# Mutating a nanobody against a bacterial nucleotidyltransferase domain

The target was a bacterial polymerase beta nucleotidyltransferase domain-containing protein.

Target sequence: MNQFGISDKSFQLLLDTFIHYTQVEEVILFGSRAKGNYKKGSDIDLAIKGKECSASLALTLQSYINEELPIPYTVDVIDYNSLNHKELKEHIDRVGIKFYKR

Starting nanobody, numbered sequentially along its chain: QVQLVESGGGLVQPGGSLRLSCVASGFDDDGGSVQIYGWFRQAPGKEREGLSRIVIFTVILTSYSDSVKGRFTISRDNAKNTVYLQMNSLKPEDTAVYYCARGKGLGLDESDYDYWGQGTQVTVSS

A model of the two together, with the target as the first chain:
């Protein structure tokens, strides 16, 4: 169990997913797990970054992770550059923690 | 210039131990990218096989092939420029050239690794 409340096995499955999607250059953890105030059932909130990333790719990754990976977490995936929501972007910039970087 | 240099090989009796070192230099690790190192070996007449790998990032994650699990341990130093393979309970079938590798994949397949050292000979014999 790492400092984000994510098991080593689950973290490896998430890393492996991002390694195989080469459009993803960086993944930023945000939300309660990044702030350290998460609860056991809290989502894992991830923002993907990369020149070739898109909202469609984020939805594809979110669906794959939640439906195919044997992990006991719900994972939200968003595309950072597609965000129109200024406050959410600012939150990610302020509290975000590197989750993966290629 | 990126470089991987293995050391620590040699002759050892069955049941003995050896510790291999891999010194990595020239890689741009200041950017915070995930680092993945693996140990492989190749016995005469056989394909090179993956033994263990370590992921170095905000957490440290290790994996082992079934053939060495429980006998070999991968680790790193505090300076993060040296990766080790501690080999215990050595058997004659562990005789091989041992290679350090660096790559982008989490598996033990050669295709996951881009950079390779020159190898160090380990001989397990009476």
């Amino acid at each position: 169990m790492n400092q984000f409340g994510i098991s080593d096995k689950s973290f490896q499955l998430l890393l492996d997913t991002f390694i195989h999607y080469t459009q993803v250059e960086e993944v930023i953890l945000f939300g309660s797990r990044a702030k350290g105030n998460y609860k056991k059932g809290s989502d894992i909130d991830l923002a993907i970054k990369g020149k070739e990333c898109s909202a469609s790719l984020a939805l594809t990754l979110q669906s794959y992770i939640n439906e195919e990976l044997p992990i006991p977490y719900t994972v939200d995936v968003i595309d950072y550059n597609s965000l129109n929501h200024k406050e959410l972007k600012e939150h990610i910039d302020r509290v975000g923690i590197k989750f993966y970087k290629r | 210039q990126v470089q991987l240099v293995e050391s620590g090989g040699g002759l050892v009796q069955p049941g003995g131990s050896l510790r291999l070192s891999c010194v990595a230099s020239g890689f741009d690790d200041d950017g915070g990218s995930v680092q993945i190192y693996g140990w492989f070996r190749q016995a005469p007449g056989k394909e090179r096989e993956g033994l263990s790998r370590i992921v170095i990032f905000t957490v440290i994650l290790t994996s082992y092939s079934d053939s060495v699990k429980g006998r070999f341990t991968i680790s790193r130093d505090n300076a993060k420029n040296t990766v080790y393979l501690q080999m215990n309970s050595l058997k004659p079938e562990d005789t091989a050239v041992y290679y350090c590798a660096r790559g982008k994949g989490l598996g033990l397949d050669e295709s996951d690794y881009d950079y390779w050292g020159q190898g160090t000979q380990v001989t397990v014999s009476s």

Every structure and outcome described here came from computation, and no binding was measured.

1. The nanobody mutations G31D, L108I and D114A together ranked far worse than the starting design, which remained the reference. In CDR1, G31 had hydrogen-bonded through its backbone to target K98 and K101, while the two CDR3 residues made no lasting contact. The variant could not be placed reliably on the target, so although an aspartate near lysines might look attractive, there was no evidence of a useful charge pair.

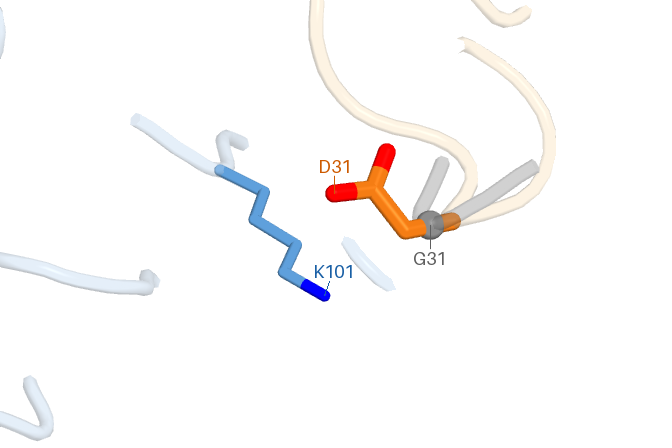
G31D near target K101, with the variant laid onto the earlier pose, the old side chain in gray, the new one in orange and the target in blue. These views use one predicted model apiece and draw its polar contacts as dashes; only those that persist from model to model count as bonds in the text.

2. T58W, in CDR2, was predicted to boost binding and became the reference. The threonine had only grazed target Q3, F4 and K98, whereas the tryptophan packed against N2, F4, F11 and F99. Burying more nonpolar surface among these phenylalanines probably explained the gain, which came even though the neighboring binder residue F57 lost its contact with target K98.

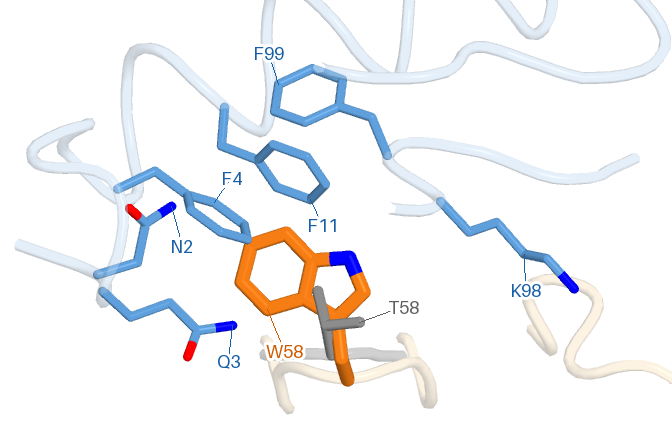
T58W with target N2, Q3, F4, F11, K98 and F99.

3. Combining S33T, I36V and D112G was computed to be strongly unfavorable. In the reference, binder S33 hydrogen-bonded to the backbone of target R102, I36 brushed target I19, and D112 had no steady partner. Threonine retains a hydroxyl and valine remains hydrophobic, yet no dependable complex emerged. The contacts did not explain so large a loss.

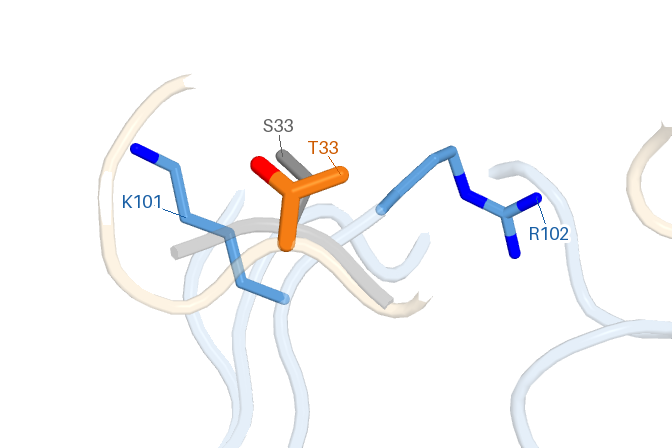
S33T beside target K101 and R102, with the variant superimposed on the earlier pose.

4. The variant carrying S33R, R53G and L61F ranked far below the reference. Its binding mode was uncertain, but each mutation altered a contact residue. S33R removed the hydroxyl that bonded to target R102, R53G deleted the side chain that bonded to target Q12, and L61F put a rigid ring where leucine had fitted against target D8, F11 and Q12. Any of these could have contributed.

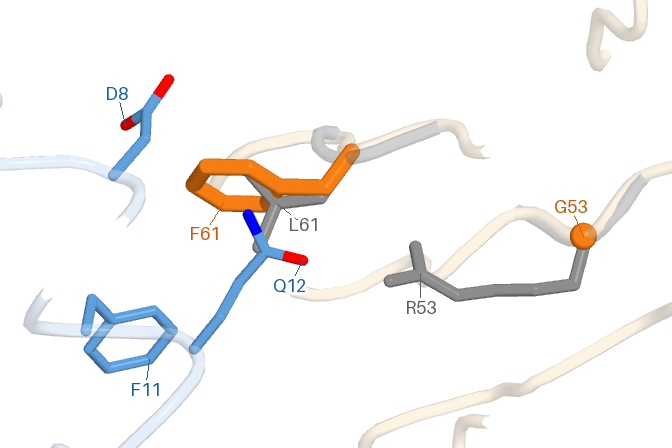
L61F and R53G near target D8, F11 and Q12, with the variant laid onto the earlier pose.

5. W58V with L106D was predicted to diminish binding sharply. Binder W58 had covered target N2, F4, F11 and F99, while L106, in CDR3, lay against the helical residues L15, D16 and I19. An aspartate there would face both hydrophobic side chains and a like charge. This was a plausible penalty, but it could not be separated from the effect of W58V, and the variant had no reliable pose.

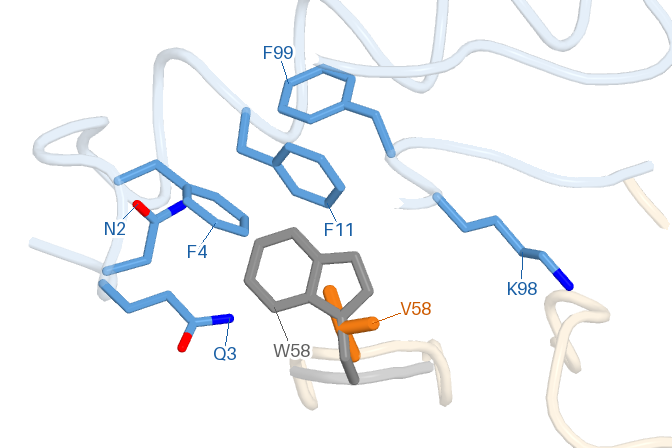
W58V among target N2, Q3, F4, F11, K98 and F99, with the variant overlaid on the earlier pose.

6. Pairing W58V with L106V also ranked far worse, leaving the T58W design as the reference. Again the model gave no convincing complex. This pair added no charge, so the aspartate need not have been the whole problem in round 5. Shrinking side chains at both the target's aromatic patch and its helix may have removed too much packing at once.

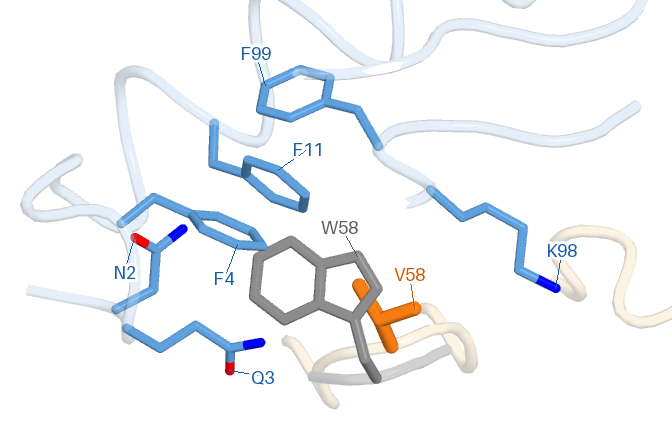
W58V with target N2, Q3, F4, F11, K98 and F99.

7. F57T together with W58V was computed to be highly favorable, and both mutations were carried forward. Binder F57 had rested on target F99 and Y100; T57 instead hydrogen-bonded to the backbone of F99, in a strand. V58 kept the contacts with target F4 and F11 and exchanged N2 and F99 for I97. Elsewhere, binder V59 gained target N2 and L106 gained Q12. Since W58V had also appeared in two poor variants, its value probably depended on context, with the smaller neighbors perhaps letting CDR2 settle more closely.

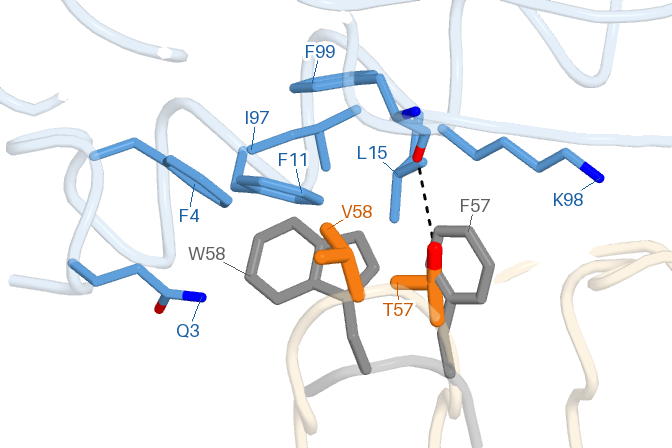
W58V and F57T with target Q3, F4, F11, L15, I97, K98 and F99.

8. S33D and V58L ranked far worse than the new reference. No trustworthy pose was found. Aspartate cannot ordinarily donate a hydrogen bond as serine can, which might have disrupted the link to the backbone of target R102. Leucine reaches farther than valine and might have fitted poorly against target F4, F11 and I97. The round did not distinguish these explanations.

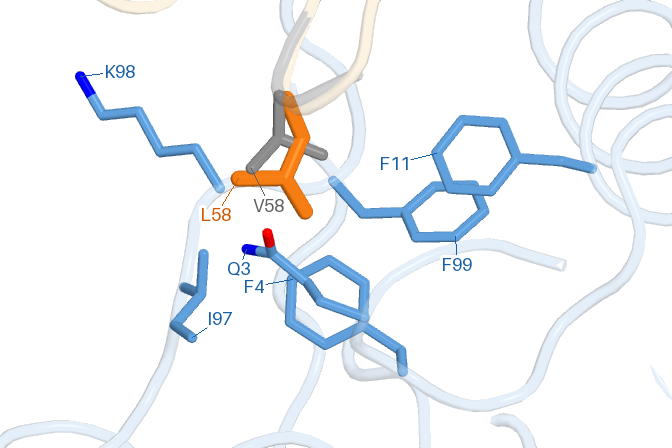
V58L with target Q3, F4, F11, I97, K98 and F99.

9. Together, S33V, V59I and L61I were predicted to diminish binding greatly. Here the complex could still be examined. Binder I59 retained target N2 and F11, and I61 retained D8, F11 and Q12, while V33 packed against target K101 but lost the hydrogen bond to R102. That lost bond was the most visible suspect, although the isoleucines could have fitted less well against the same partners.

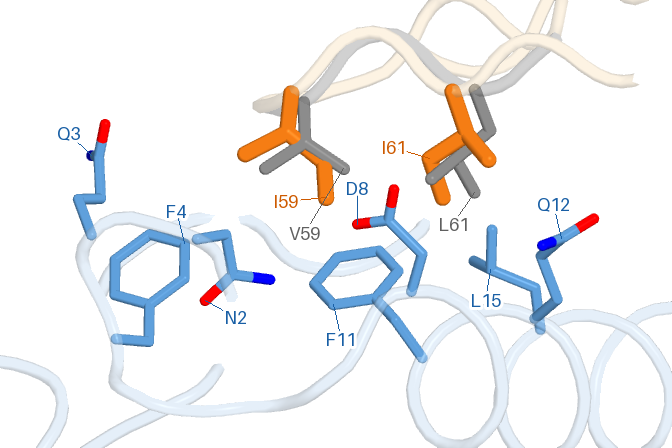
V59I and L61I with target N2, Q3, F4, D8, F11, Q12 and L15.

10. The pair G32W and L106R was computed to be very unfavorable. Binder G32 had lightly touched target K101, and L106 had packed along Q12, L15, D16 and I19. Tryptophan may have crowded or stiffened CDR1, while arginine, despite a possible pairing with target D16, brought charge to a partly hydrophobic surface. The variant's placement was too uncertain to check either idea.

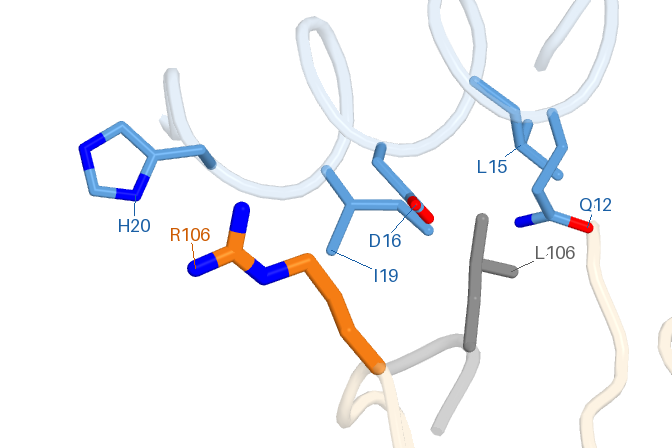
L106R with target Q12, L15, D16, I19 and H20.

11. With S33V, V59F and K104R, the nanobody ranked far worse and had no well-defined pose. As in round 9, it lacked the hydroxyl that bonded to target R102. It also carried a bulky ring where V59 had met target N2 and F11. K104R preserved the charge of a residue that only skimmed target I19, but could not be cleared of blame.

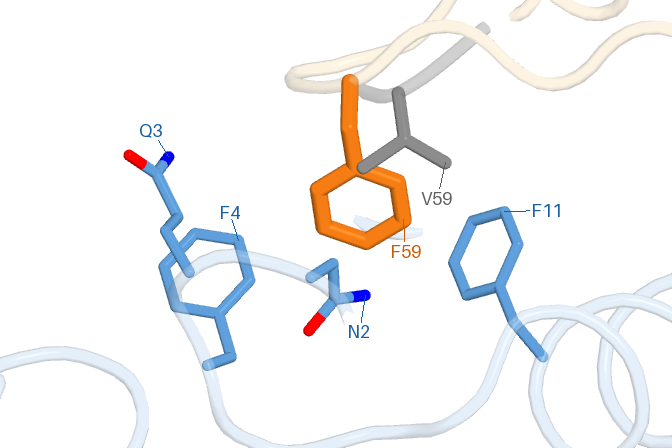
V59F with target N2, Q3, F4 and F11.

12. S33H alone left the ranking essentially unchanged and was not adopted. Histidine preserved the hydrogen bond to the backbone of target R102 and added packing against K101. Position 33 could therefore accommodate a larger side chain, perhaps because this one still made the bond, but the extra contact brought no evident benefit.

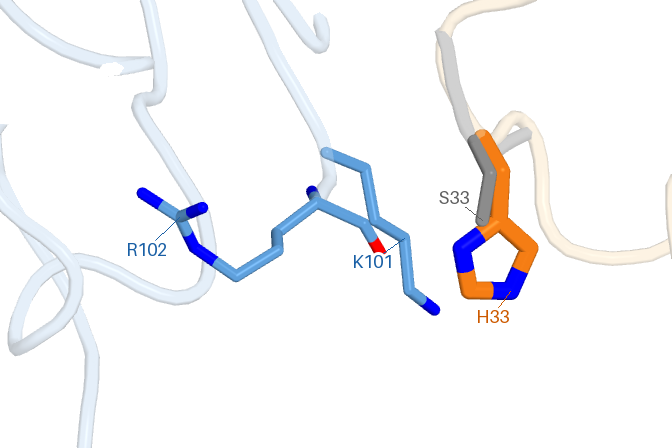
S33H with target K101 and R102.

13. G32L, T57Y and L61F were jointly predicted to diminish binding severely. Tyrosine replaced the short side chain that bonded to the backbone of target F99, phenylalanine enlarged the residue lying on D8, F11 and Q12, and leucine replaced a flexible glycine near K101. The added bulk may have prevented a close approach, though no credible complex was available to show it.

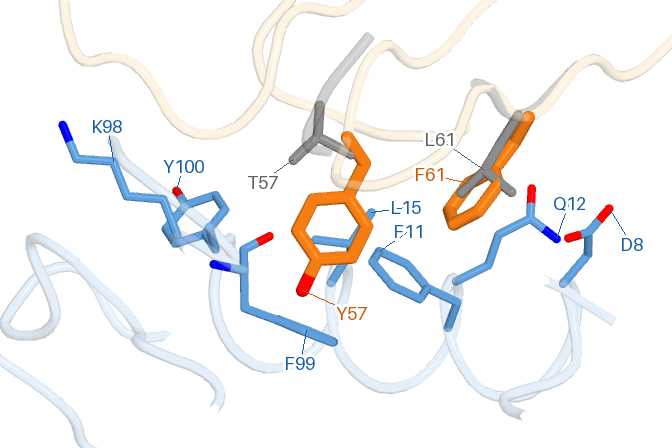
T57Y and L61F near target D8, F11, Q12, L15, K98, F99 and Y100, with the variant laid onto the earlier pose.

14. The combination of I36M, T57I and V58L ranked much worse than the reference. Isoleucine could not reproduce the threonine's hydrogen bond to target F99, and methionine changed a residue at the fringe of target I19. As in round 8, a variant containing V58L could not be positioned with confidence. This cast suspicion on leucine beside target F4, F11 and I97 without isolating its effect.

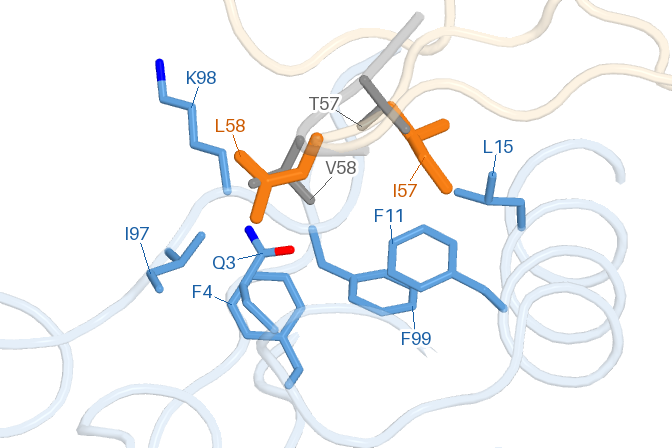
V58L and T57I near target Q3, F4, F11, L15, I97, K98 and F99, with the variant superimposed on the earlier pose.

15. On its own, I36E was computed to be strongly unfavorable, so the round 7 design remained the reference. Binder I36 had made only glancing contact with target I19, yet its replacement left no reliable binding mode. Glutamate may have put charge into a nonpolar environment or disturbed the support of the binding loops. A sparse contact did not mean that a position was free to vary.

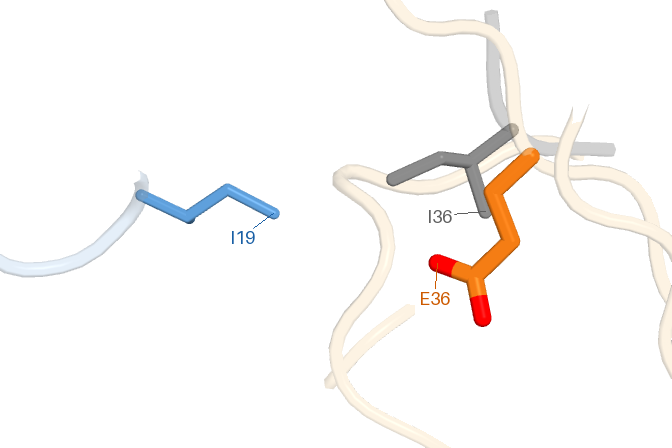
I36E beside target I19.

16. G31E, T57L and L106V were predicted to boost binding, and all three entered the reference. The backbone hydrogen bond from binder position 31 moved from target K98 to K101, with no salt bridge evident. L57 gave up the bond to target F99 and packed against F11 and Y100, aromatic partners well suited to leucine. V106 kept target Q12, L15 and D16 but lost I19. Binder V55 also gained target L15, and V58 gained F99. Better hydrophobic packing across CDR2 may have outweighed the losses, although no single mutation could be credited.

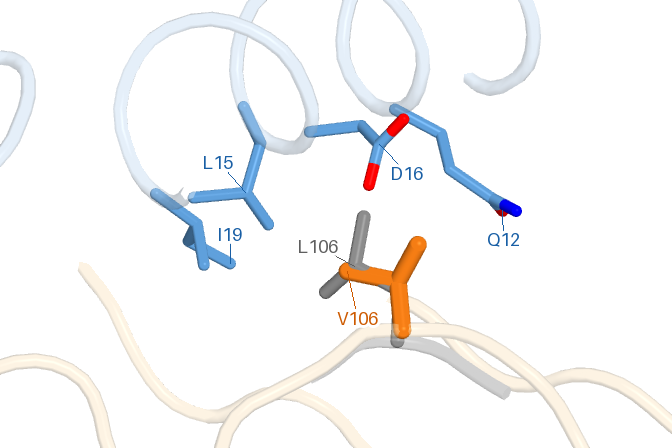
L106V with target Q12, L15, D16 and I19.

17. Introducing L57K, K104R and G105E made the design rank far worse, and the reference was retained. The nanobody was modelled in a different pose. Whereas L57 had lain against target F11 and Y100, K57 packed against N66 and hydrogen-bonded to the backbones of N66, L69, I71 and Y73. Binder position 104 now grazed target P72 instead of I19, and E105 bonded to target S7 and leaned on K9, where glycine had made no steady contact. Charge at position 57 may have disfavored the aromatic site, and the new polar contacts did not signal an improvement.

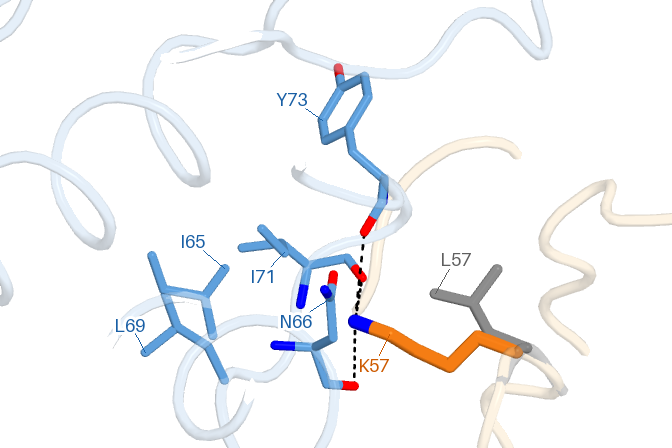
L57K near target I65, N66, L69, I71 and Y73, with the old binder laid onto the new pose.

The best design overall came from round 16 and ranked far better than the start. It carried G31E, F57L, T58V and L106V, and its interface was predicted with confidence.

Final sequence: QVQLVESGGGLVQPGGSLRLSCVASGFDDDEGSVQIYGWFRQAPGKEREGLSRIVILVVILTSYSDSVKGRFTISRDNAKNTVYLQMNSLKPEDTAVYYCARGKGVGLDESDYDYWGQGTQVTVSS

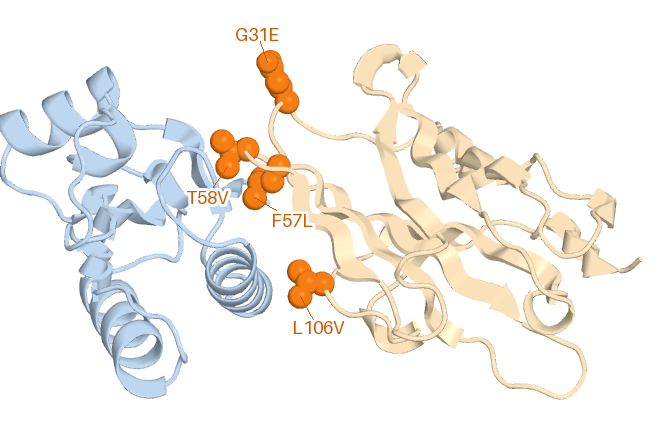
The final complex, with the target in pale blue, the binder in pale orange and the side chains that differ from the start as orange spheres.

The predictions favored a mainly aliphatic CDR2 against the target's aromatic surface. Binder L57 met target F11 and Y100, V58 met F4, F11 and F99, V59 met N2 and F11, and L61 met D8, F11 and Q12. Positions 57 and 58 were best considered together: tryptophan improved on threonine at 58, but valine there, beside threonine or leucine at 57, appeared in still better designs.

Along the target helix, the favored designs had binder V55 near L15, R53 hydrogen-bonding to Q12, and leucine or valine at 106 against Q12, L15 and D16. In CDR1, they used the backbones of residues 31 and 34 to bond to the target strand, with D30 packing against K101 and V34 against Y100 in the final model. Position 33 suited a side chain able to bond to the backbone of target R102, either serine or histidine.

The clearest substitution to avoid was glutamate at binder position 36. With less certainty, because the mutations came in groups, the predictions also disfavored charge at 57 or 106, leucine at 58, phenylalanine at 59 or 61, bulky replacements for G32, valine at 33 and removal of the R53 side chain.